The target is the bacterial small ribosomal subunit protein uS4. Its binding site combines an extended stretch of exposed backbone and hydrophobic side chains with a neighboring helical surface rich in positive charge.

Target sequence: MRYTGPKAKRCRRQGMNLYGSDKYDKILQKKPYGPGKGPKRRAGKGGRETEYARQLKEKQRARDIYGLSEKQFHRLYQEASAATGQTGARFKQLLEQRLDNVLYRAGFASTRIQARQFSSHGLFTIDGVRVTIPSYRLLPGQIVAVRSRSKQSPIFDGIRAAHEKYLPPNWLKVDPAQMSVEVLSLPQEDSTEQAVDMRQVIEFYSRV

Starting minibinder, 74 residues: QSLEEQVARAKTPQQFAIAALQLAREEPERLAGAIRKFDERNPGLAKPALEEQARALDDEIYERFERALRRVFG

Predicted structure:
């Protein structure tokens, strides 16, 4: 019997490899559907309940992808909803601006979970200051760099080679030789995480 | 140079905010004094520089940070 422990179940629920191990890619190939899912039963009279379930699932999916607690995630939603402009676009920007996300999108880690671990261990500086806060909000003009003492670590060997072919999002400028990334701008919608539909997440939080 | 000194003597609001958040993580008891010293040298700059980061923080750091802000600014 195939083991489907909590990590595999989480990957299947989200439809993606959250942890970076080939094990979860193989599990997703064999079970390309969520845990406990079968053919959808007919939607009941409560199309609102079907909408609620869909909205809840997308909110959980977005949270799991970015690796935030509900308290952190909801707090960012509240900030985005209070800002001028489109709430969904601003909310996505706030999520994308996190240090752990930027490290992942820049290619310094193979997953956001790994990026969080790397940042928490103090492997990076922001504008020359060592930071161990994965939730730090990066702003245009700031530069994240691997600390000088960490540049020789073998955990970054494959990353330097991969950067010769890797194209980071257009709002990030990666310098593989310096092992750094500069934030050029706030991300545009087409340059953010495409696995997440913010429309459904916003609708979930806006329910009365 | 200690993290407390990095906060107090930061040359830009951005550098101040980075160092203050790191200080909140590592030595929270020194945070309010360091923020106050920076704000005295740079009137009106400390609070805005920190507020953008406040909602992004882990709960523990957030509470330490809010407590220090309350001590400095009320």
């Amino acid at each position: 019997m195939r083991y489907t422990g909590p990590k595999a179940k989480r990957c299947r629920r989200q439809g993606m490899n959250l942890y970076g191990s080939d094990k979860y890619d193989k599990i997703l190939q064999k079970k390309p559907y969520g845990p406990g899912k079968g053919p959808k039963r007919r939607a009941g009279k409560g199309g609102r309940e079907t909408e609620y379930a869909r909205q809840l699932k997308e909110k959980q999916r977005a949270r799991d992808i970015y690796g935030l607690s509900e308290k952190q995630f909801h707090r960012l939603y509240q900030e985005a909803s209070a800002a001028t402009g489109q709430t969904g676009a601003r909310f996505k920007q706030l999520l994308e601006q996190r240090l752990d996300n930027v490290l992942y999108r820049a290619g310094f880690a193979s997953t956001r979970i790994q990026a969080r671990q790397f940042s928490s261990h103090g492997l990076f500086t922001i504008d020359g200051v060592r930071v161990t806060i994965p939730s730090y909000r990066l702003l245009p003009g700031q530069i994240v760099a691997v600390r000088s003492r960490s540049k020789q670590s073998p955990i970054f060997d494959g990353i330097r080679a991969a950067h010769e072919k890797y194209l980071p999002p257009n709002w990030l400028k990666v310098d593989p030789a310096q092992m750094s990334v500069e934030v050029l701008s706030l991300p545009q919608e087409d340059s953010t995480e495409q696995a997440v539909d913010m429309r459904q997440v916003i609708e979930f939080y806006s329910r009365v | 140079q200690s993290l407390e000194e990095q906060v107090a003597r930061a040359k830009t609001p951005q550098q101040f905010a980075i160092a203050a958040l790191q200080l909140a993580r590592e030595e929270p008891e020194r945070l309010a004094g360091a923020i106050r010293k920076f704000d005295e040298r740079n009137p009106g700059l400390a609070k805005p520089a920190l507020e953008e980061q406040a909602r992004a923080l882990d709960d523990e750091i957030y509470e330490r940070f809010e407590r220090a802000l309350r001590r400095v600014f009320g």

All structures and effects described here come from computation, not from experiment.

Binder helix 2 lies along target residues I126 to Y136, while binder helices 4 and 5 and their connecting loop reach target K71, Q72, R75, R116 and R137. Each candidate is made from the best design so far, called the parent, and compared with it.

We begin with Q6->V in helix 1, where the glutamine only grazes target V129. When introduced into this binder, the mutation has no appreciable effect on predicted binding. Valine makes the same marginal contact, which suggests that this position contributes little. The parent keeps Q6.

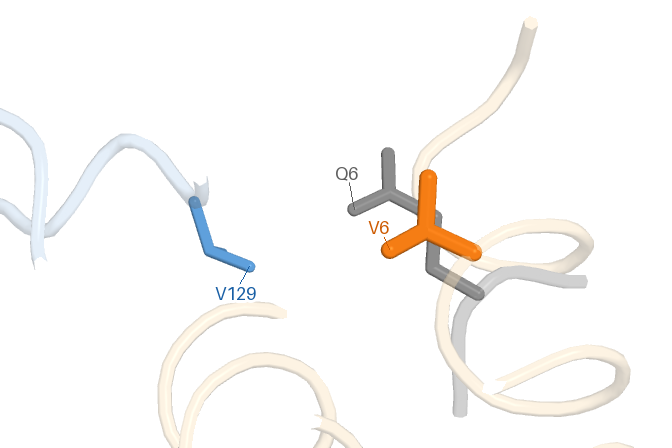
Q6->V beside target V129, with the old side chain gray, the new one orange and target residues blue. In every panel, a dashed line is a polar contact in that particular model; the discussion ignores those that don't recur across predictions.

The next candidate pairs Q22->N in helix 2 with Q53->I in helix 4. Binder Q22 rests against target V131 and T132 and hydrogen-bonds to the latter; binder Q53 lies on target Y136 and R137 and bonds to the R137 backbone. This variant should bind far less tightly than the parent and is set aside. No reliable bound arrangement emerges, so there are no new contacts to interpret.

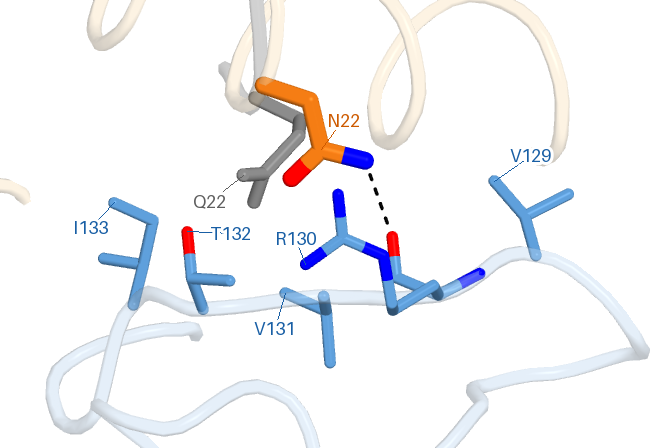
Q22->N with target residues V129 through I133.

Now take Q22->N alone, replacing the same glutamine beside target V131 and T132. All told, this variant is predicted to bind much more strongly, and it becomes the parent. Asparagine keeps the hydrogen bonds to target T132 and also reaches the R130 backbone, while binder R25 gains contact with target S120 and I133. The shorter amide seems to fit this exposed backbone better. By comparison, Q53->I is the likely cause of the previous loss, perhaps because an isoleucine side chain cannot hydrogen-bond.

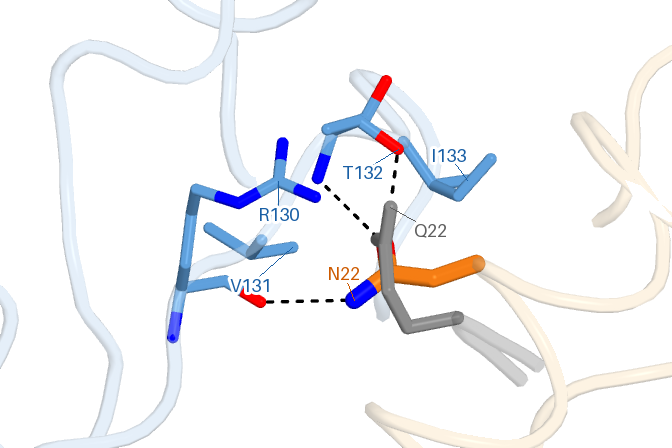
Q22->N with target R130, V131, T132 and I133.

In helix 4, E52->L and R55->A replace residues that form salt bridges with target R137 and E79, respectively. Binder R55 also sits near the like charge of target R137. Owing to this pair, the modelled complex strengthens, and both mutations are carried forward. L52 lies against target R137 and L139, A55 meets target R75, and both form hydrogen bonds through their backbones. Nonpolar contact and relief of repulsion plausibly outweigh the lost salt bridges.

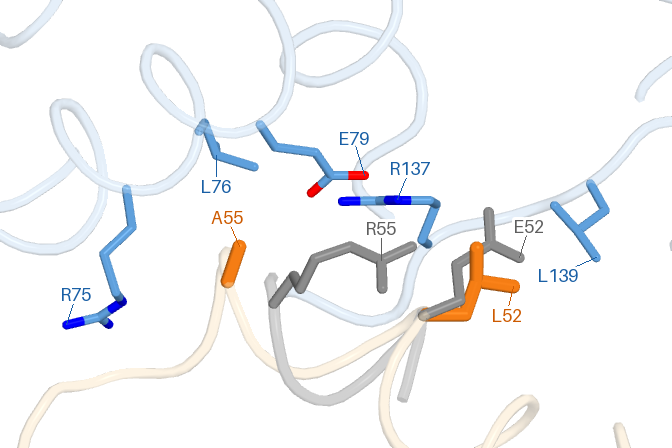
R55->A and E52->L with target R75, L76, E79, R137 and L139.

Back in helix 2, consider I18->V with R25->L. I18 nestles among target I126, V129, V131 and Y136, while R25 touches target I133 and bonds to the backbones of S120 and T132. When introduced together, the mutations impair predicted binding and are dropped. V18 retains the same partners, but L25 keeps only target I133. The missing hydrogen bonds are a likely cause, although the smaller valine may contribute.

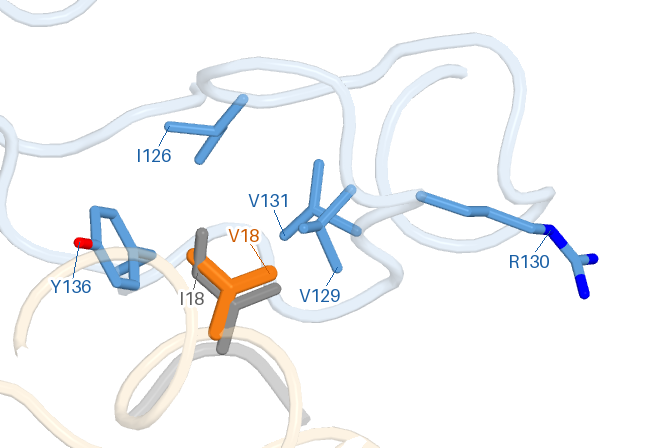
I18->V among target I126, V129, V131 and Y136.

L57->Q in the loop comes with Y62->Q in helix 5. Both original residues meet target R75, L57 through its backbone and Y62 by packing. This variant should bind far less tightly than the parent, which stays in place. Both glutamines hydrogen-bond to target R75 and Q57 also to S135, but binder R25 loses its bond to target S120. Added hydrogen bonds may not repay the cost of taking polar groups out of water.

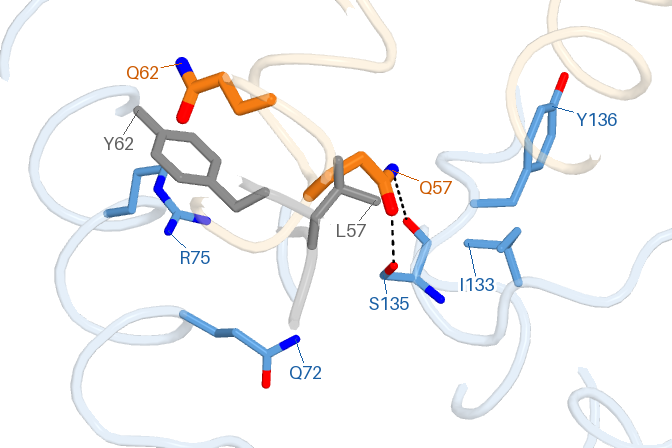
L57->Q and Y62->Q with target Q72, R75, I133, S135 and Y136.

Next come Q14->E in helix 2, A54->L in helix 4, and Y62->H. Q14 brushes target Y136 and Q142, A54 skims target R75, and Y62 leans on that arginine. All told, the variant is expected to bind about as well as the parent and is not adopted. The new residues repeat the old contacts, with the histidine ring apparently standing in for tyrosine.

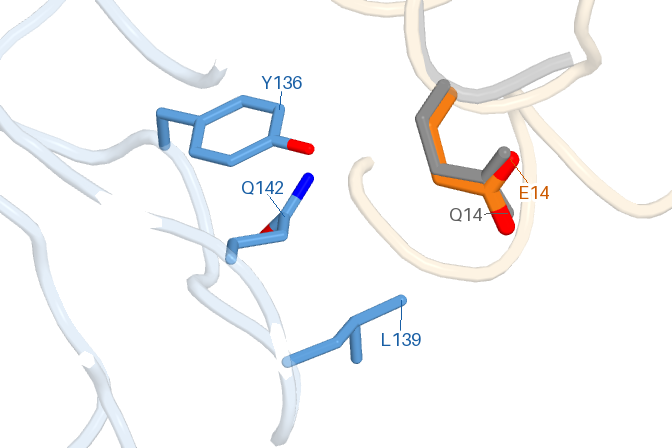
Q14->E near target Y136, L139 and Q142.

Q14->E alone isolates the glutamine at the fringe of target Y136 and Q142. With this mutation, the modelled complex holds much as before, and the parent is unchanged. Glutamate is equally peripheral, which probably explains why its charge matters little.

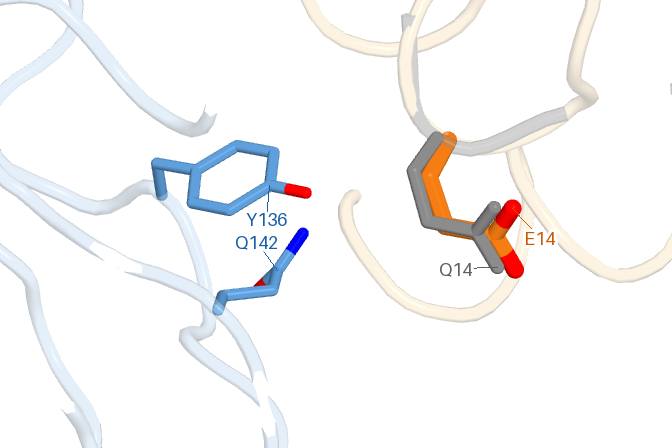
Q14->E beside target Y136 and Q142.

L52->P and A55->L alter the leucine on target R137 and L139 and the alanine against target R75. When introduced into this binder, they severely impair predicted binding and are discarded. The backbone hydrogen bonds survive, but P52 loses the leucine's packing, and L55 lies against target E79 instead of R75. Proline may also strain helix 4, though the two effects cannot be separated.

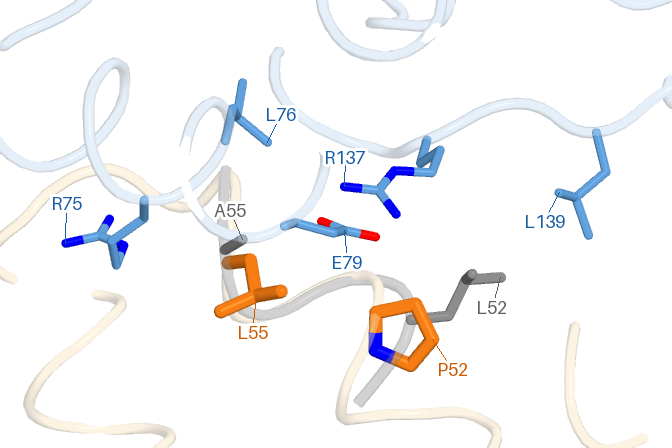
A55->L and L52->P with target R75, L76, E79, R137 and L139.

Another candidate combines I18->F, L57->Y and D59->Q. I18 occupies the hydrophobic patch around target V129, and the L57 backbone bonds to target R75. D59, in helix 5, touches target K71 and forms a salt bridge with R75. The variant should bind far less tightly than the parent and is not kept. It cannot be placed on the target with confidence, so crowding by the rings and loss of the charge pair remain only possibilities.

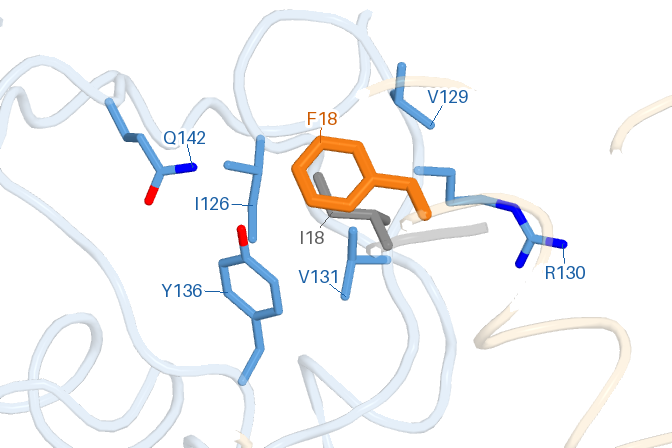
I18->F among target I126, V129, V131, Y136 and Q142.

L57->F and Y62->E revisit the loop leucine and the tyrosine that both meet target R75. All told, this variant is predicted to bind much more weakly, so the parent stands. F57 keeps the backbone bond and E62 gains a salt bridge with target R75, but binder N22 and R25 lose bonds to the backbones of target T132 and S120. A favorable local charge pair apparently cannot offset a disturbed fit elsewhere.

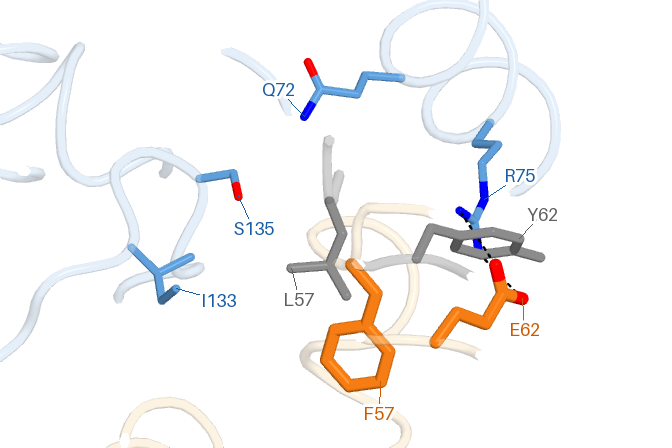
L57->F and Y62->E with target Q72, R75, I133 and S135.

A55->R restores the starting arginine where alanine sits against target R75. Owing to this mutation, the modelled complex weakens, and alanine stays. R55 packs against target E79 instead, and neighboring binder A56 loses contact with target L76 and R98. A small residue probably lets helix 4 settle closer, a reading also consistent with the L55 candidate.

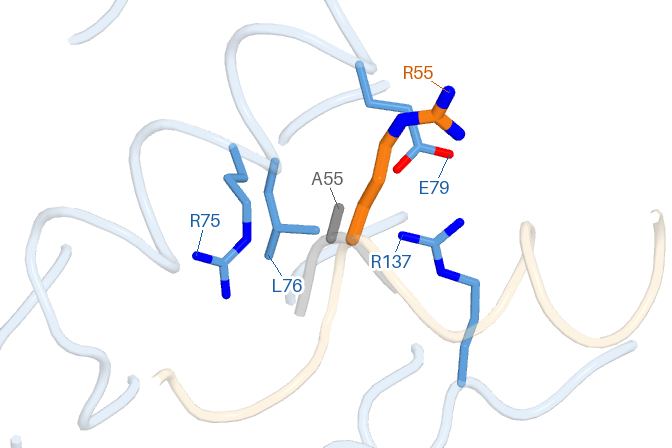
A55->R with target R75, L76, E79 and R137.

Now consider just A54->L and Y62->H, where alanine hardly reaches target R75 and tyrosine rests on it. When introduced into this binder, the pair leaves predicted binding essentially unchanged and is not retained. L54 stays marginal and H62 preserves the packing, so either ring seems to serve.

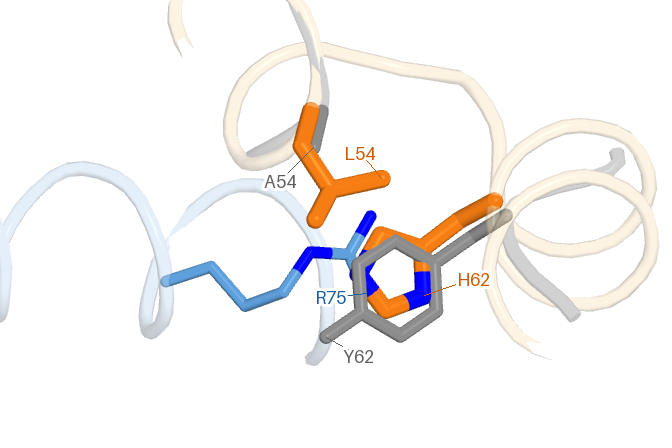
Y62->H and A54->L beside target R75.

The following candidate joins A54->L and Y62->H, both near target R75, with F65->V, at a helix 5 position lacking any persistent target contact. This variant should bind more tightly than the parent, and all three mutations are carried forward. L54 and H62 behave as before, and V65 has no stable target partner, but binder D58 gains a salt bridge with target R98 and a backbone bond to S135. Since the pair alone is neutral, F65->V appears responsible in this setting. Its own contacts do not explain why; it may reposition the loop through internal packing.

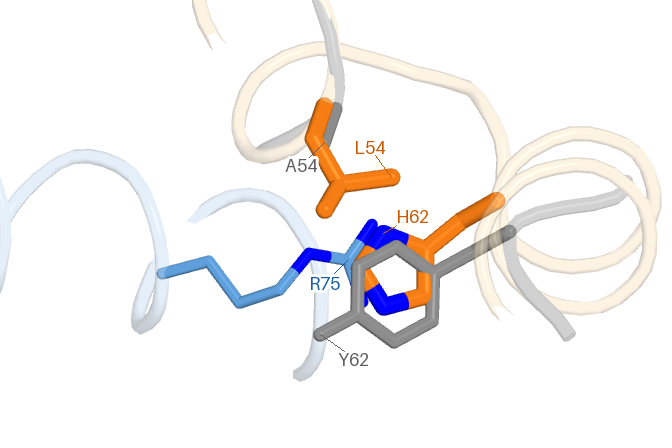
Y62->H and A54->L with target R75.

L21->F, A56->V and I61->L span helices 2, 4 and 5. L21 contacts target I133 and Y136, the A56 backbone bonds to target Q72 and R98, and I61 touches target I133. All told, the variant is predicted to bind far more weakly and is dropped. F21 and L61 keep their partners and V56 adds packing with target L76, S135 and R137, yet binder R25 loses target S120, and binder A56 and D58 lose their bonds to target R98. Extra bulk may displace these polar anchors.

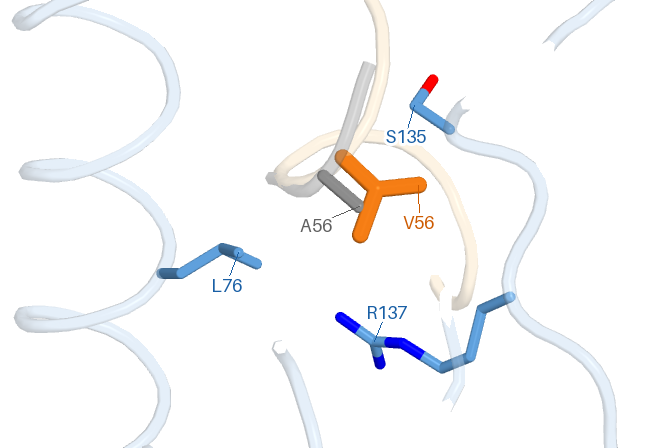
A56->V with target L76, S135 and R137.

L21->I and D58->Q change the leucine on target I133 and Y136 and a loop aspartate, which pairs with target R98 and R116 and hydrogen-bonds to Q72 and S135. Owing to these mutations, the modelled complex weakens, and neither is kept. I21 has the same partners, whereas Q58 bonds only to target S135. Loss of the negative charge is the likelier cause, though it is not isolated.

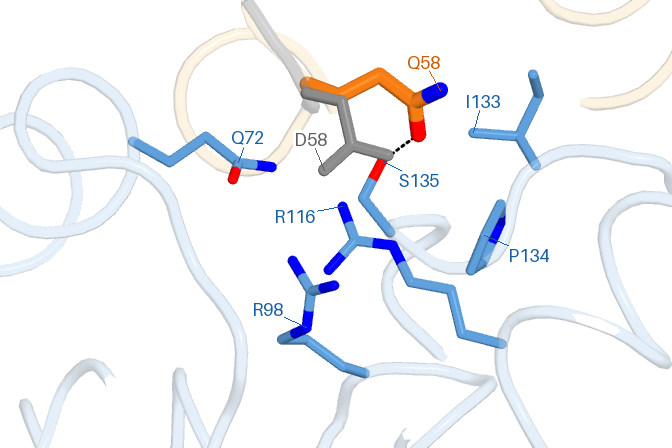
D58->Q with target Q72, R98, R116 and S135.

The best design carries Q22->N, E52->L, A54->L, R55->A, Y62->H and F65->V. Its interface is confidently modelled, and it is predicted to bind far better than the start.

Final sequence: QSLEEQVARAKTPQQFAIAALNLAREEPERLAGAIRKFDERNPGLAKPALELQLAALDDEIHERVERALRRVFG

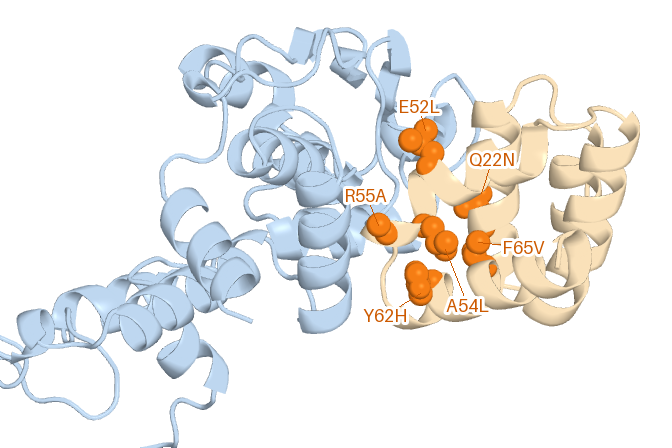
The final complex, with the target pale blue, the binder pale orange and side chains that differ from the start as orange spheres.

Along the target's extended stretch, the predictions favor aliphatic binder residues at 18, 21, 52 and 61, together with side chains that hydrogen-bond to exposed backbone: asparagine at 22, arginine at 25 and glutamine at 53. Against the basic surface, they favor alanine at 55 and 56, leucine at 57, aspartate at 58 and 59, and a ring at 62. Valine at 65 seems to help indirectly, while positions 6, 14 and 54 tolerate the changes tried.

The evidence is most direct at binder positions 22 and 55, since most other preferences rest on combined mutations. The predictions disfavor added bulk at close contacts, proline in helix 4, neutralizing the aspartates, and new local contacts that come at the expense of helix 2's hydrogen bonds to the target backbone.